Redesigning a nanobody against a bacterial virulence factor domain-containing protein

The target is a bacterial virulence factor domain-containing protein, possibly a single domain of it. Its site spans helices, strands and loops, combining exposed leucines and tryptophans with polar and charged side chains.

Target sequence: MAVYQVLYWRDIPAQVRVFGGSSGGRRPLSRPMPDWFQQEIDRVAMRDGLTGTDAYLDEWQWSGKQEWPGEEEEVEAVAEAVLKQLEDGYDRG

Starting nanobody: DVQLVESGGGLVQPGGSLRLSCAASGRTDDIIIMGWFRQAPGKEREFIGAILIDIDYIYYAVSEKGRFTISRDNSKNTLYLQMNSLRPEDTAVYYCAALVSTGNSTYSSADRYWGQGTLVTVSS

The predicted pose of the binder on its target:
Amino acid sequence: MAVYQVLYWRDIPAQVRVFGGSSGGRRPLSRPMPDWFQQEIDRVAMRDGLTGTDAYLDEWQWSGKQEWPGEEEEVEAVAEAVLKQLEDGYDRG
Amino acid sequence: DVQLVESGGGLVQPGGSLRLSCAASGRTDDIIIMGWFRQAPGKEREFIGAILIDIDYIYYAVSEKGRFTISRDNSKNTLYLQMNSLRPEDTAVYYCAALVSTGNSTYSSADRYWGQGTLVTVSS
């Protein structure tokens, strides 16, 4: 059973990391969201005047650890599924 | 905790280059992001760029285009800032920062750490 976390900047996901179910000592697998998410973070930070201050760093936050609900345990496959779920659920509006 | 030590600052002529280093020590496995900032006299601290450590994804401030490059050495937990074509207005104290995960049962929170800064002076 795989566990994952999502790195957010405000409400914008930037990357996921997935912990292998059988390996407590291995580094988690990390994967970025598609590039337009990073571009959106940059756009919002510029719009809101955060890029000239250290407040920009204060907005980064890992989600709590979450269990992937499916039976898939391959960390790469889980990461891809999480990335797709996050992208499909993101409202650009 | 995490300690950050900048080095590489100094006096350089306009048009010159410098490479700044930031060495991280302590709980380096918990670092989420490292970045560079600068503060010129009488101005607010300005973001230059940052790197997501786990994936080596680099964010640059939109205003920084082409003269500054961020890189790092994974084996030494060292972040670099390569500065080219330096101008007098680049004169500032340059700071390294790190965001370090503190973790909890529901949401991970993070603490911000700063280095002491290294002075870069661009003048004839």
């Amino acid at each position: 059973m795989a566990v994952y976390q999502v790195l957010y900047w405000r409400d914008i996901p930037a990357q996921v990391r997935v912990f292998g179910g059988s390996s407590g000592g291995r580094r988690p697998l990390s994967r970025p969201m598609p590039d337009w998410f990073q571009q959106e973070i940059d756009r919002v930070a510029m719009r809101d005047g955060l890029t000239g201050t250290d407040a920009y760093l204060d907005e980064w936050q890992w989600s709590g650890k979450q269990e992937w609900p499916g039976e898939e345990e391959e960390v790469e496959a889980v990461a891809e599924a999480v990335l797709k779920q996050l992208e499909d659920g993101y409202d650009r509006g | 905790d995490v300690q950050l030590v900048e080095s590489g600052g100094g006096l350089v002529q306009p048009g010159g280059s410098l490479r700044l280093s930031c060495a991280a020590s302590g709980r380096t496995d918990d670092i989420i992001i490292m970045g560079w900032f600068r503060q010129a006299p009488g101005k607010e601290r300005e973001f230059i760029g940052a790197i997501l450590i786990d994936i080596d994804y680099i964010y640059y401030a939109v205003s920084e285009k082409g003269r500054f490059t961020i890189s790092r050495d994974n084996s030494k937990n060292t972040l670099y800032l390569q500065m080219n074509s330096l101008r007098p207005e680049d004169t500032a104290v340059y700071y390294c920062a790190a965001l370090v995960s503190t973790g909890n049962s529901t949401y991970s929170s993070a603490d911000r750490y700063w280095g002491q800064g290294t002075l870069v002076t661009v003048s004839s």

All structures and changes in binding described here are computed, not measured. Numbering is sequential along each chain, with no antibody scheme, and residues belong to the binder unless marked as the target's. Each step is compared with the parent sequence, the best design so far, and its replacements are kept only if it ranks better.

1. Q: What follows from Tyr57 to Arg in CDR2 and Arg112 to Lys in CDR3? A: The design ranks about the same. Arg57 only grazes target Gln38, where tyrosine rested, and Lys112 loses arginine's salt bridges to target Asp54 and Asp58. These losses leave the tie unexplained.

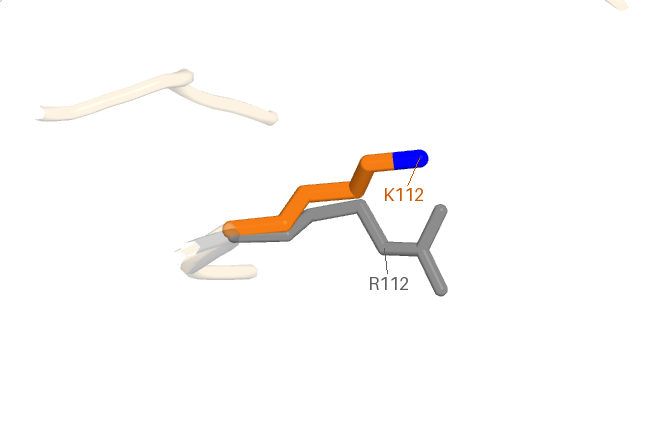
Arg112 to Lys is overlaid, old side chain gray and new orange, with no target residue (blue in other close-ups) near enough to draw. Here and below, any dashes link polar atoms that lie close in one sampled model; the description keeps to bonds found in a majority of the models.

2. Q: What about Tyr57 to Arg with Tyr107 to Glu in CDR3? A: The ranking is essentially unchanged. Arg57 forms a salt bridge with target Asp35, while Glu107 gives up the ring's contact with target Ser63. Gain and loss may cancel.

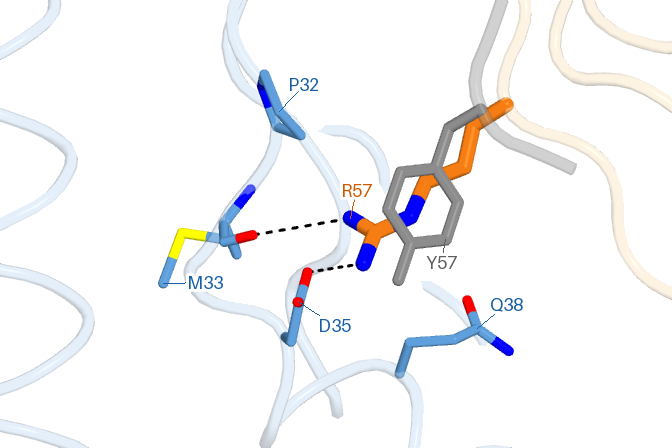
Tyr57 to Arg is shown beside target Asp35 and Gln38.

3. Q: How do Ser101 to Tyr and Arg112 to Tyr, both in CDR3, fare? A: They rank worse. No reliable complex emerges, but tyrosine lacks the charge that paired Arg112 with target Asp54 and Asp58, a plausible cost.

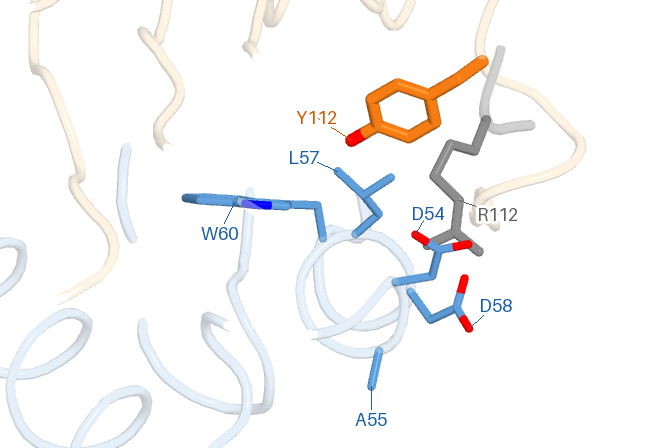
Arg112 to Tyr is shown near target Asp54, Leu57 and Asp58.

4. Q: What comes of Leu52 to Gln and Ile55 to Tyr in CDR2, plus Thr106 to Gln in CDR3? A: The calculation disfavors them, and the binder's placement is uncertain. In the parent sequence, Leu52 meets target Leu7 and Ile55 lies against target Gln15, Ser30 and Pro32. Added polarity or bulk may spoil these fits.

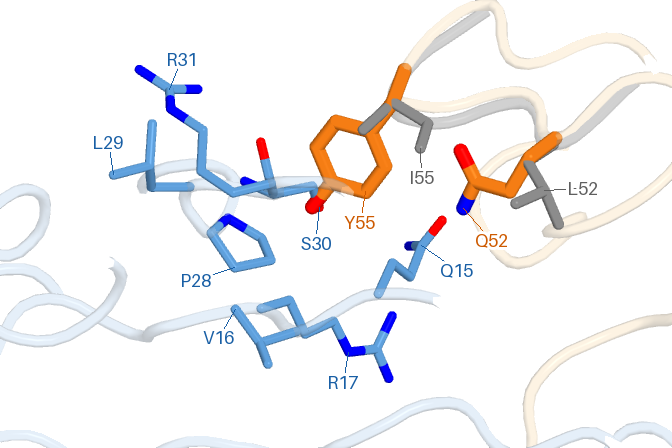
Ile55 to Tyr and Leu52 to Gln are overlaid on the earlier pose near target Gln15 and Ser30.

5. Q: And Ile55 to Tyr with its neighbor Asp54 to Asn? A: This pair ranks worse, with no dependable structure. Asparagine cannot keep Asp54's salt bridge to target Arg27, although the tyrosine shared with step 4 is also suspect.

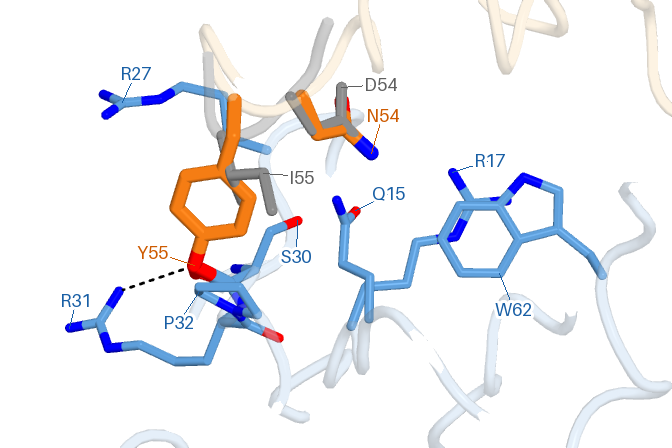
Ile55 to Tyr and Asp54 to Asn appear with target Arg27, Ser30 and Pro32.

6. Q: How does Tyr57 to Arg do alongside Ser108 to Glu and Ala110 to Asn in CDR3? A: The combination ranks better and becomes the parent sequence. Arg57 pairs with target Asp35 and hydrogen-bonds to target Gln38. Glu108 stays against target Trp62, with a backbone hydrogen bond now to target Gln61. Asn110 bonds to the backbone of target Trp60, where alanine had no lasting contact. Since earlier Arg57 designs only tied, the CDR3 replacements probably contribute.

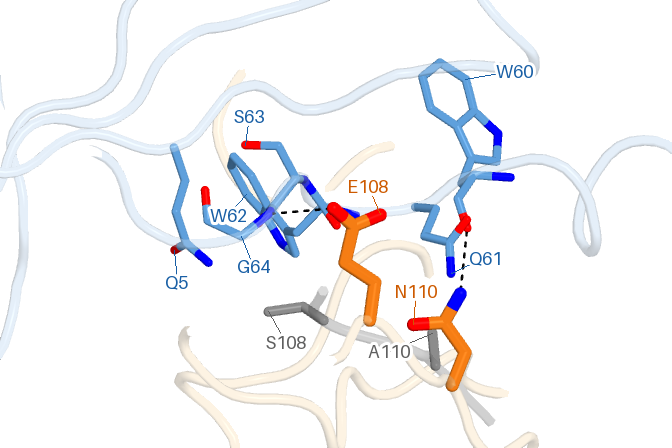
Ser108 to Glu and Ala110 to Asn appear with target Trp60, Gln61 and Trp62.

7. Q: What is the effect of Leu52 to Asp and Tyr59 to His in CDR2? A: The design is disfavored by the calculation. Both original residues touch target Trp60, and Tyr59 also meets target Gln38 and Tyr56. The new geometry is unreliable, but a charge and a smaller ring probably suit this aromatic patch poorly.

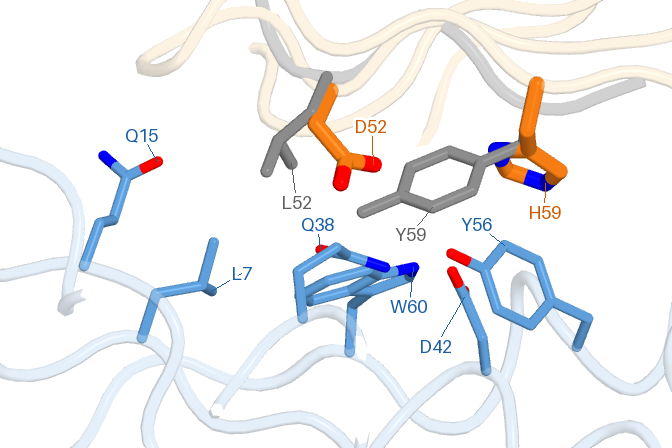
Tyr59 to His and Leu52 to Asp are overlaid on the earlier pose near target Gln38, Tyr56 and Trp60.

8. Q: Where do Ile33 to Val in CDR1 and Ile58 to Thr in CDR2 lead? A: They rank better and are both kept. The smaller Val33 still covers target Leu57 and Trp60. Position 58, previously unengaged, hydrogen-bonds through its backbone to target Gln38, and Tyr59 reaches target Ile41, suggesting that CDR2 settles closer to that helix.

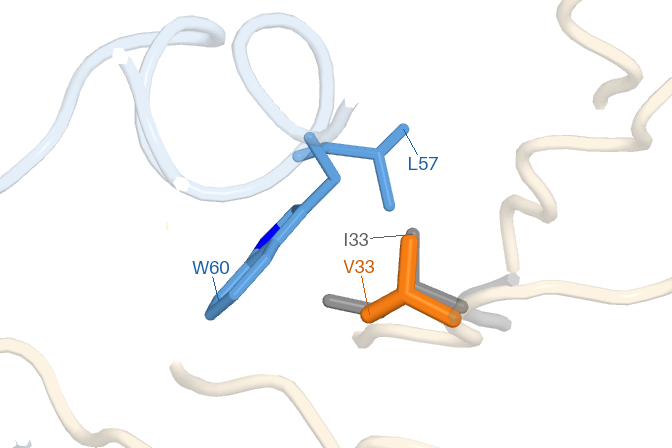
Ile33 to Val is shown with target Leu57 and Trp60.

9. Q: What happens with Leu52 to Thr and Thr106 to Ala? A: The result ranks worse. Thr52 keeps target Trp60 but trades contact with target Leu7 for a hydrogen bond to target Gln15. Ala106 loses only a faint touch on target Gly64, so reduced hydrophobic packing at 52 may matter more.

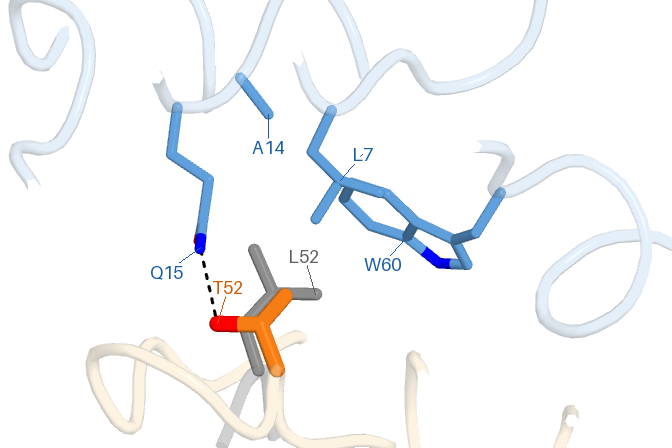
Leu52 to Thr is shown among target Leu7, Gln15 and Trp60.

10. Q: How about Ile32 to Ala in CDR1 with Glu108 to Asp? A: The calculation strongly disfavors them. Ala32 scarcely reaches target Leu7 and Trp62, which isoleucine covered, and Asp108 loses glutamate's contacts with target Gln5, Gln61 and Trp62. Either shortened side chain could be responsible.

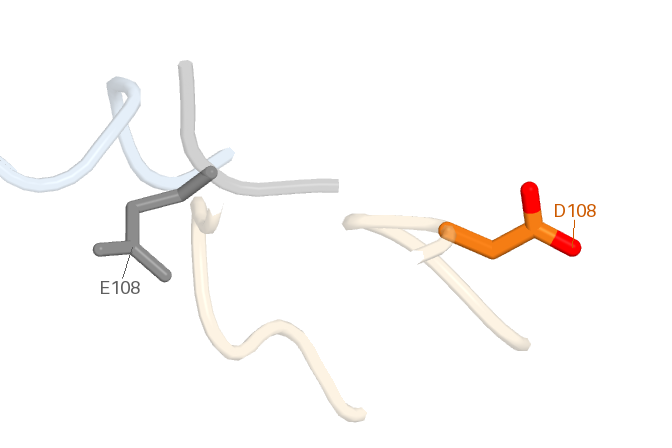
Glu108 to Asp is overlaid, with no target residue near enough to draw.

11. Q: What do Val33 to Phe, Tyr59 to Lys and Asn110 to Gly do together? A: They rank far worse. All three positions lose contact with target Trp60, and Arg57 loses hydrogen bonds. A new salt bridge from Lys59 to target Asp42 apparently cannot compensate.

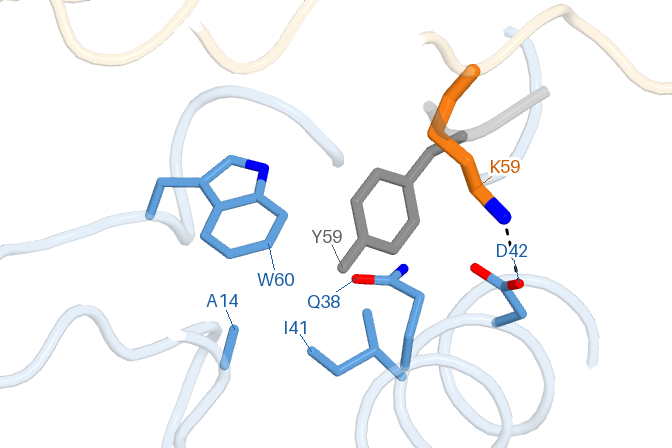
Tyr59 to Lys is shown with target Gln38, Asp42 and Trp60.

12. Q: How do Ile53 to Val in CDR2 and Arg112 to Lys compare with the parent sequence? A: They are favored by the calculation and carried forward. Position 53 stays off the target. Unlike in step 1, Lys112 preserves the salt bridges to target Asp54 and Asp58 and the packing against target Leu57. These unchanged contacts do not explain the gain.

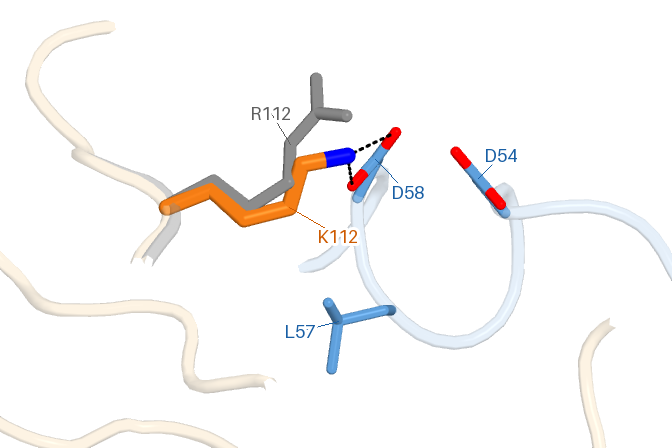
Arg112 to Lys is shown beside target Asp54, Leu57 and Asp58.

13. Q: What results from Tyr59 to Leu and Lys112 to Tyr? A: The design ranks far worse. Leu59 no longer reaches target Ile41, and Tyr112 hydrogen-bonds to target Asp58 but forfeits the salt bridges. As in step 3, a neutral ring seems a poor partner for this acidic patch, though Leu59 may share the cost.

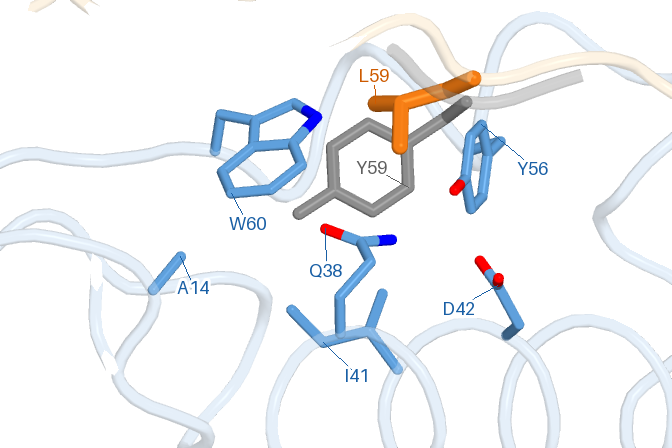
Tyr59 to Leu is shown among target Gln38, Ile41, Tyr56 and Trp60.

14. Q: What about Asp56 to Gly in CDR2 and Asp111 to Glu in CDR3? A: This pair ranks better and enters the parent sequence. Neither position holds the target before or after, so contacts offer no explanation. Glycine might ease the loop's turn.

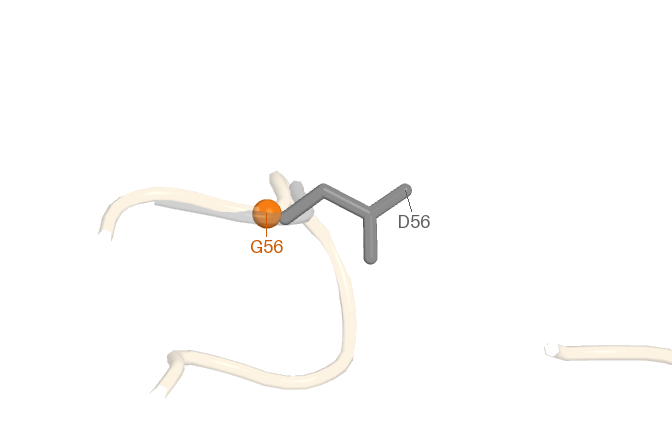
Asp56 to Gly is shown, with no target residue near enough to draw.

15. Q: How do Asp54 to Glu and, in CDR3, Thr102 to Glu fare? A: They are disfavored. Glu54 retains hydrogen bonds to target Gln15 and Ser30 and adds a salt bridge to target Arg17, while position 102 remains unengaged. The contacts do not account for the decline.

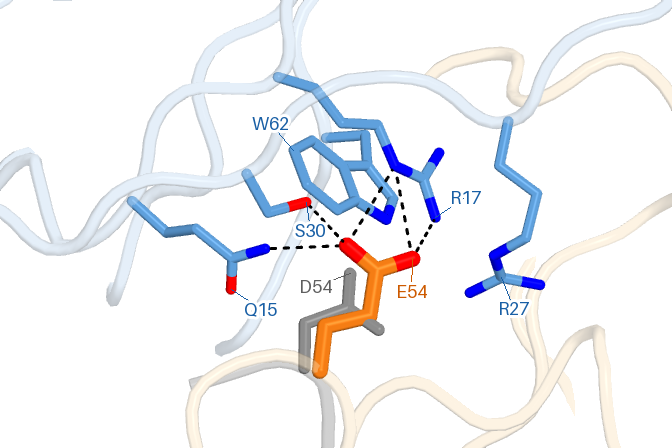
Asp54 to Glu is shown with target Gln15, Arg17 and Ser30.

16. Q: What follows from Glu108 to Arg and Ser109 to Arg in CDR3? A: The ranking holds about level. Glu108 only brushes the target in this parent sequence, whereas Arg108 bonds to the backbone of target Trp62 and touches target Ser63. Position 109 stays marginal. Loss of the salt bridge from Asp29 to target Arg27 may offset the gains.

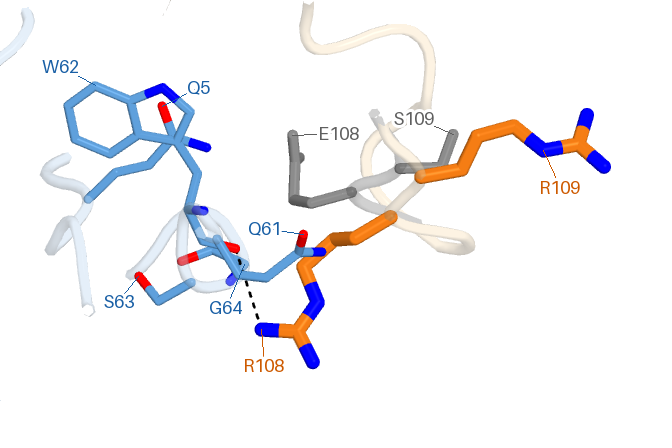
Glu108 to Arg and Ser109 to Arg appear with target Gln61, Trp62 and Ser63.

17. Q: And Asp54 to Leu with Ser109 to Gly? A: The variant ranks far worse. Leu54 touches target Trp62 but cannot keep the hydrogen bonds to target Gln15 and Ser30, and Arg57 and Thr58 lose theirs to target Gln38. Ser109 had little contact to lose, so disruption of CDR2's polar network is the likelier cause.

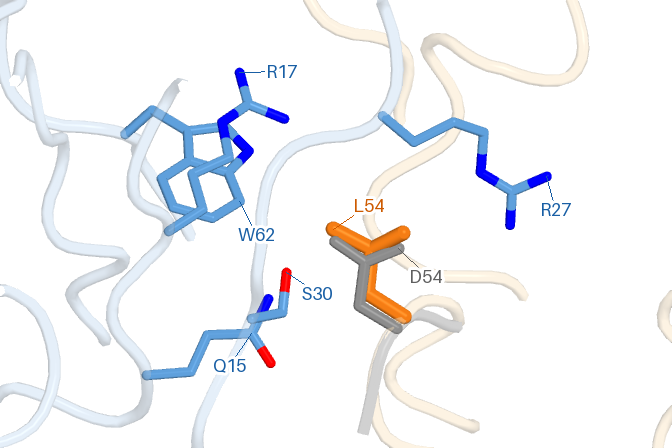
Asp54 to Leu is shown with target Gln15, Ser30 and Trp62.

18. Q: What comes of Leu52 to Val with Asp54 to Glu? A: The calculation shows no clear preference. Val52 keeps target Trp60 but loses target Leu7, while Glu54 adds salt bridges to target Arg17 and Arg27. These may balance, although step 15 cautions against assuming that extra salt bridges help.

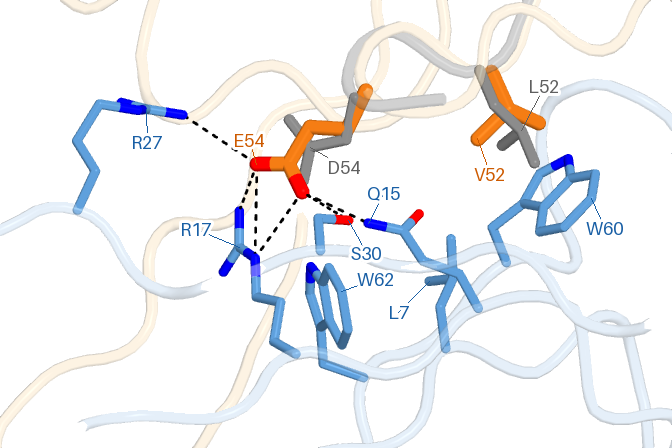
Asp54 to Glu and Leu52 to Val appear with target Leu7, Arg17, Arg27 and Trp60.

19. Q: What is the effect of Gly35 to Leu in CDR1 and Ile55 to Trp? A: They are strongly disfavored. Leu35 presses on target Leu57, which glycine only skimmed, and Trp55 leaves target Gln15 and Pro32 for target Ala14. The binder shifts, separating Ile32 from target Leu7 and Val33 from target Trp60, probably because of the added bulk.

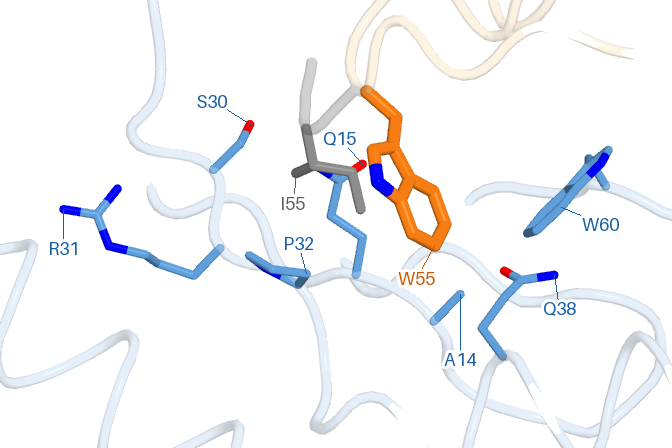
Ile55 to Trp is shown near target Ala14, Gln15 and Pro32.

The best design is the one from step 14, which ranks far better than the start and has a confidently predicted interface.

Final sequence: DVQLVESGGGLVQPGGSLRLSCAASGRTDDIIVMGWFRQAPGKEREFIGAILVDIGRTYYAVSEKGRFTISRDNSKNTLYLQMNSLRPEDTAVYYCAALVSTGNSTYESNEKYWGQGTLVTVSS

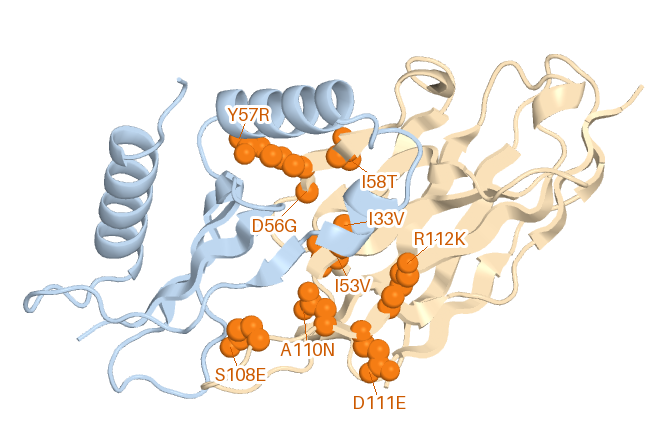
The final complex shows the target in pale blue, the binder in pale orange and side chains that differ from the start as orange spheres.

Against this target, the predictions favor moderately sized aliphatic side chains (Ile32, Val33, Leu52, Leu99) over target Leu7, Leu57, Trp60 and Trp62, with Ile55 against target Pro32. Aromatic residues extend this core: Tyr59 spans target Gln38, Ile41, Tyr56 and Trp60, while framework Phe37 and Phe47 meet target Leu57 and Tyr56.

Around the core, they favor complementary charges: Arg57 for target Asp35, Arg45 for target Asp54, Lys112 for target Asp54 and Asp58, and Asp29 for target Arg27. Hydrogen bonds come from an acidic residue at 54 facing target Gln15 and Ser30, the Thr58 backbone facing target Gln38, and Asn110 facing the backbone of target Trp60.

Because the replacements come in groups, each single-position lesson is an inference. With that caution, the predictions favor avoiding bulk at 33, 35 and 55, truncation at 32, polar residues at 52, removal of Tyr59, and loss of charge at 54 or 112.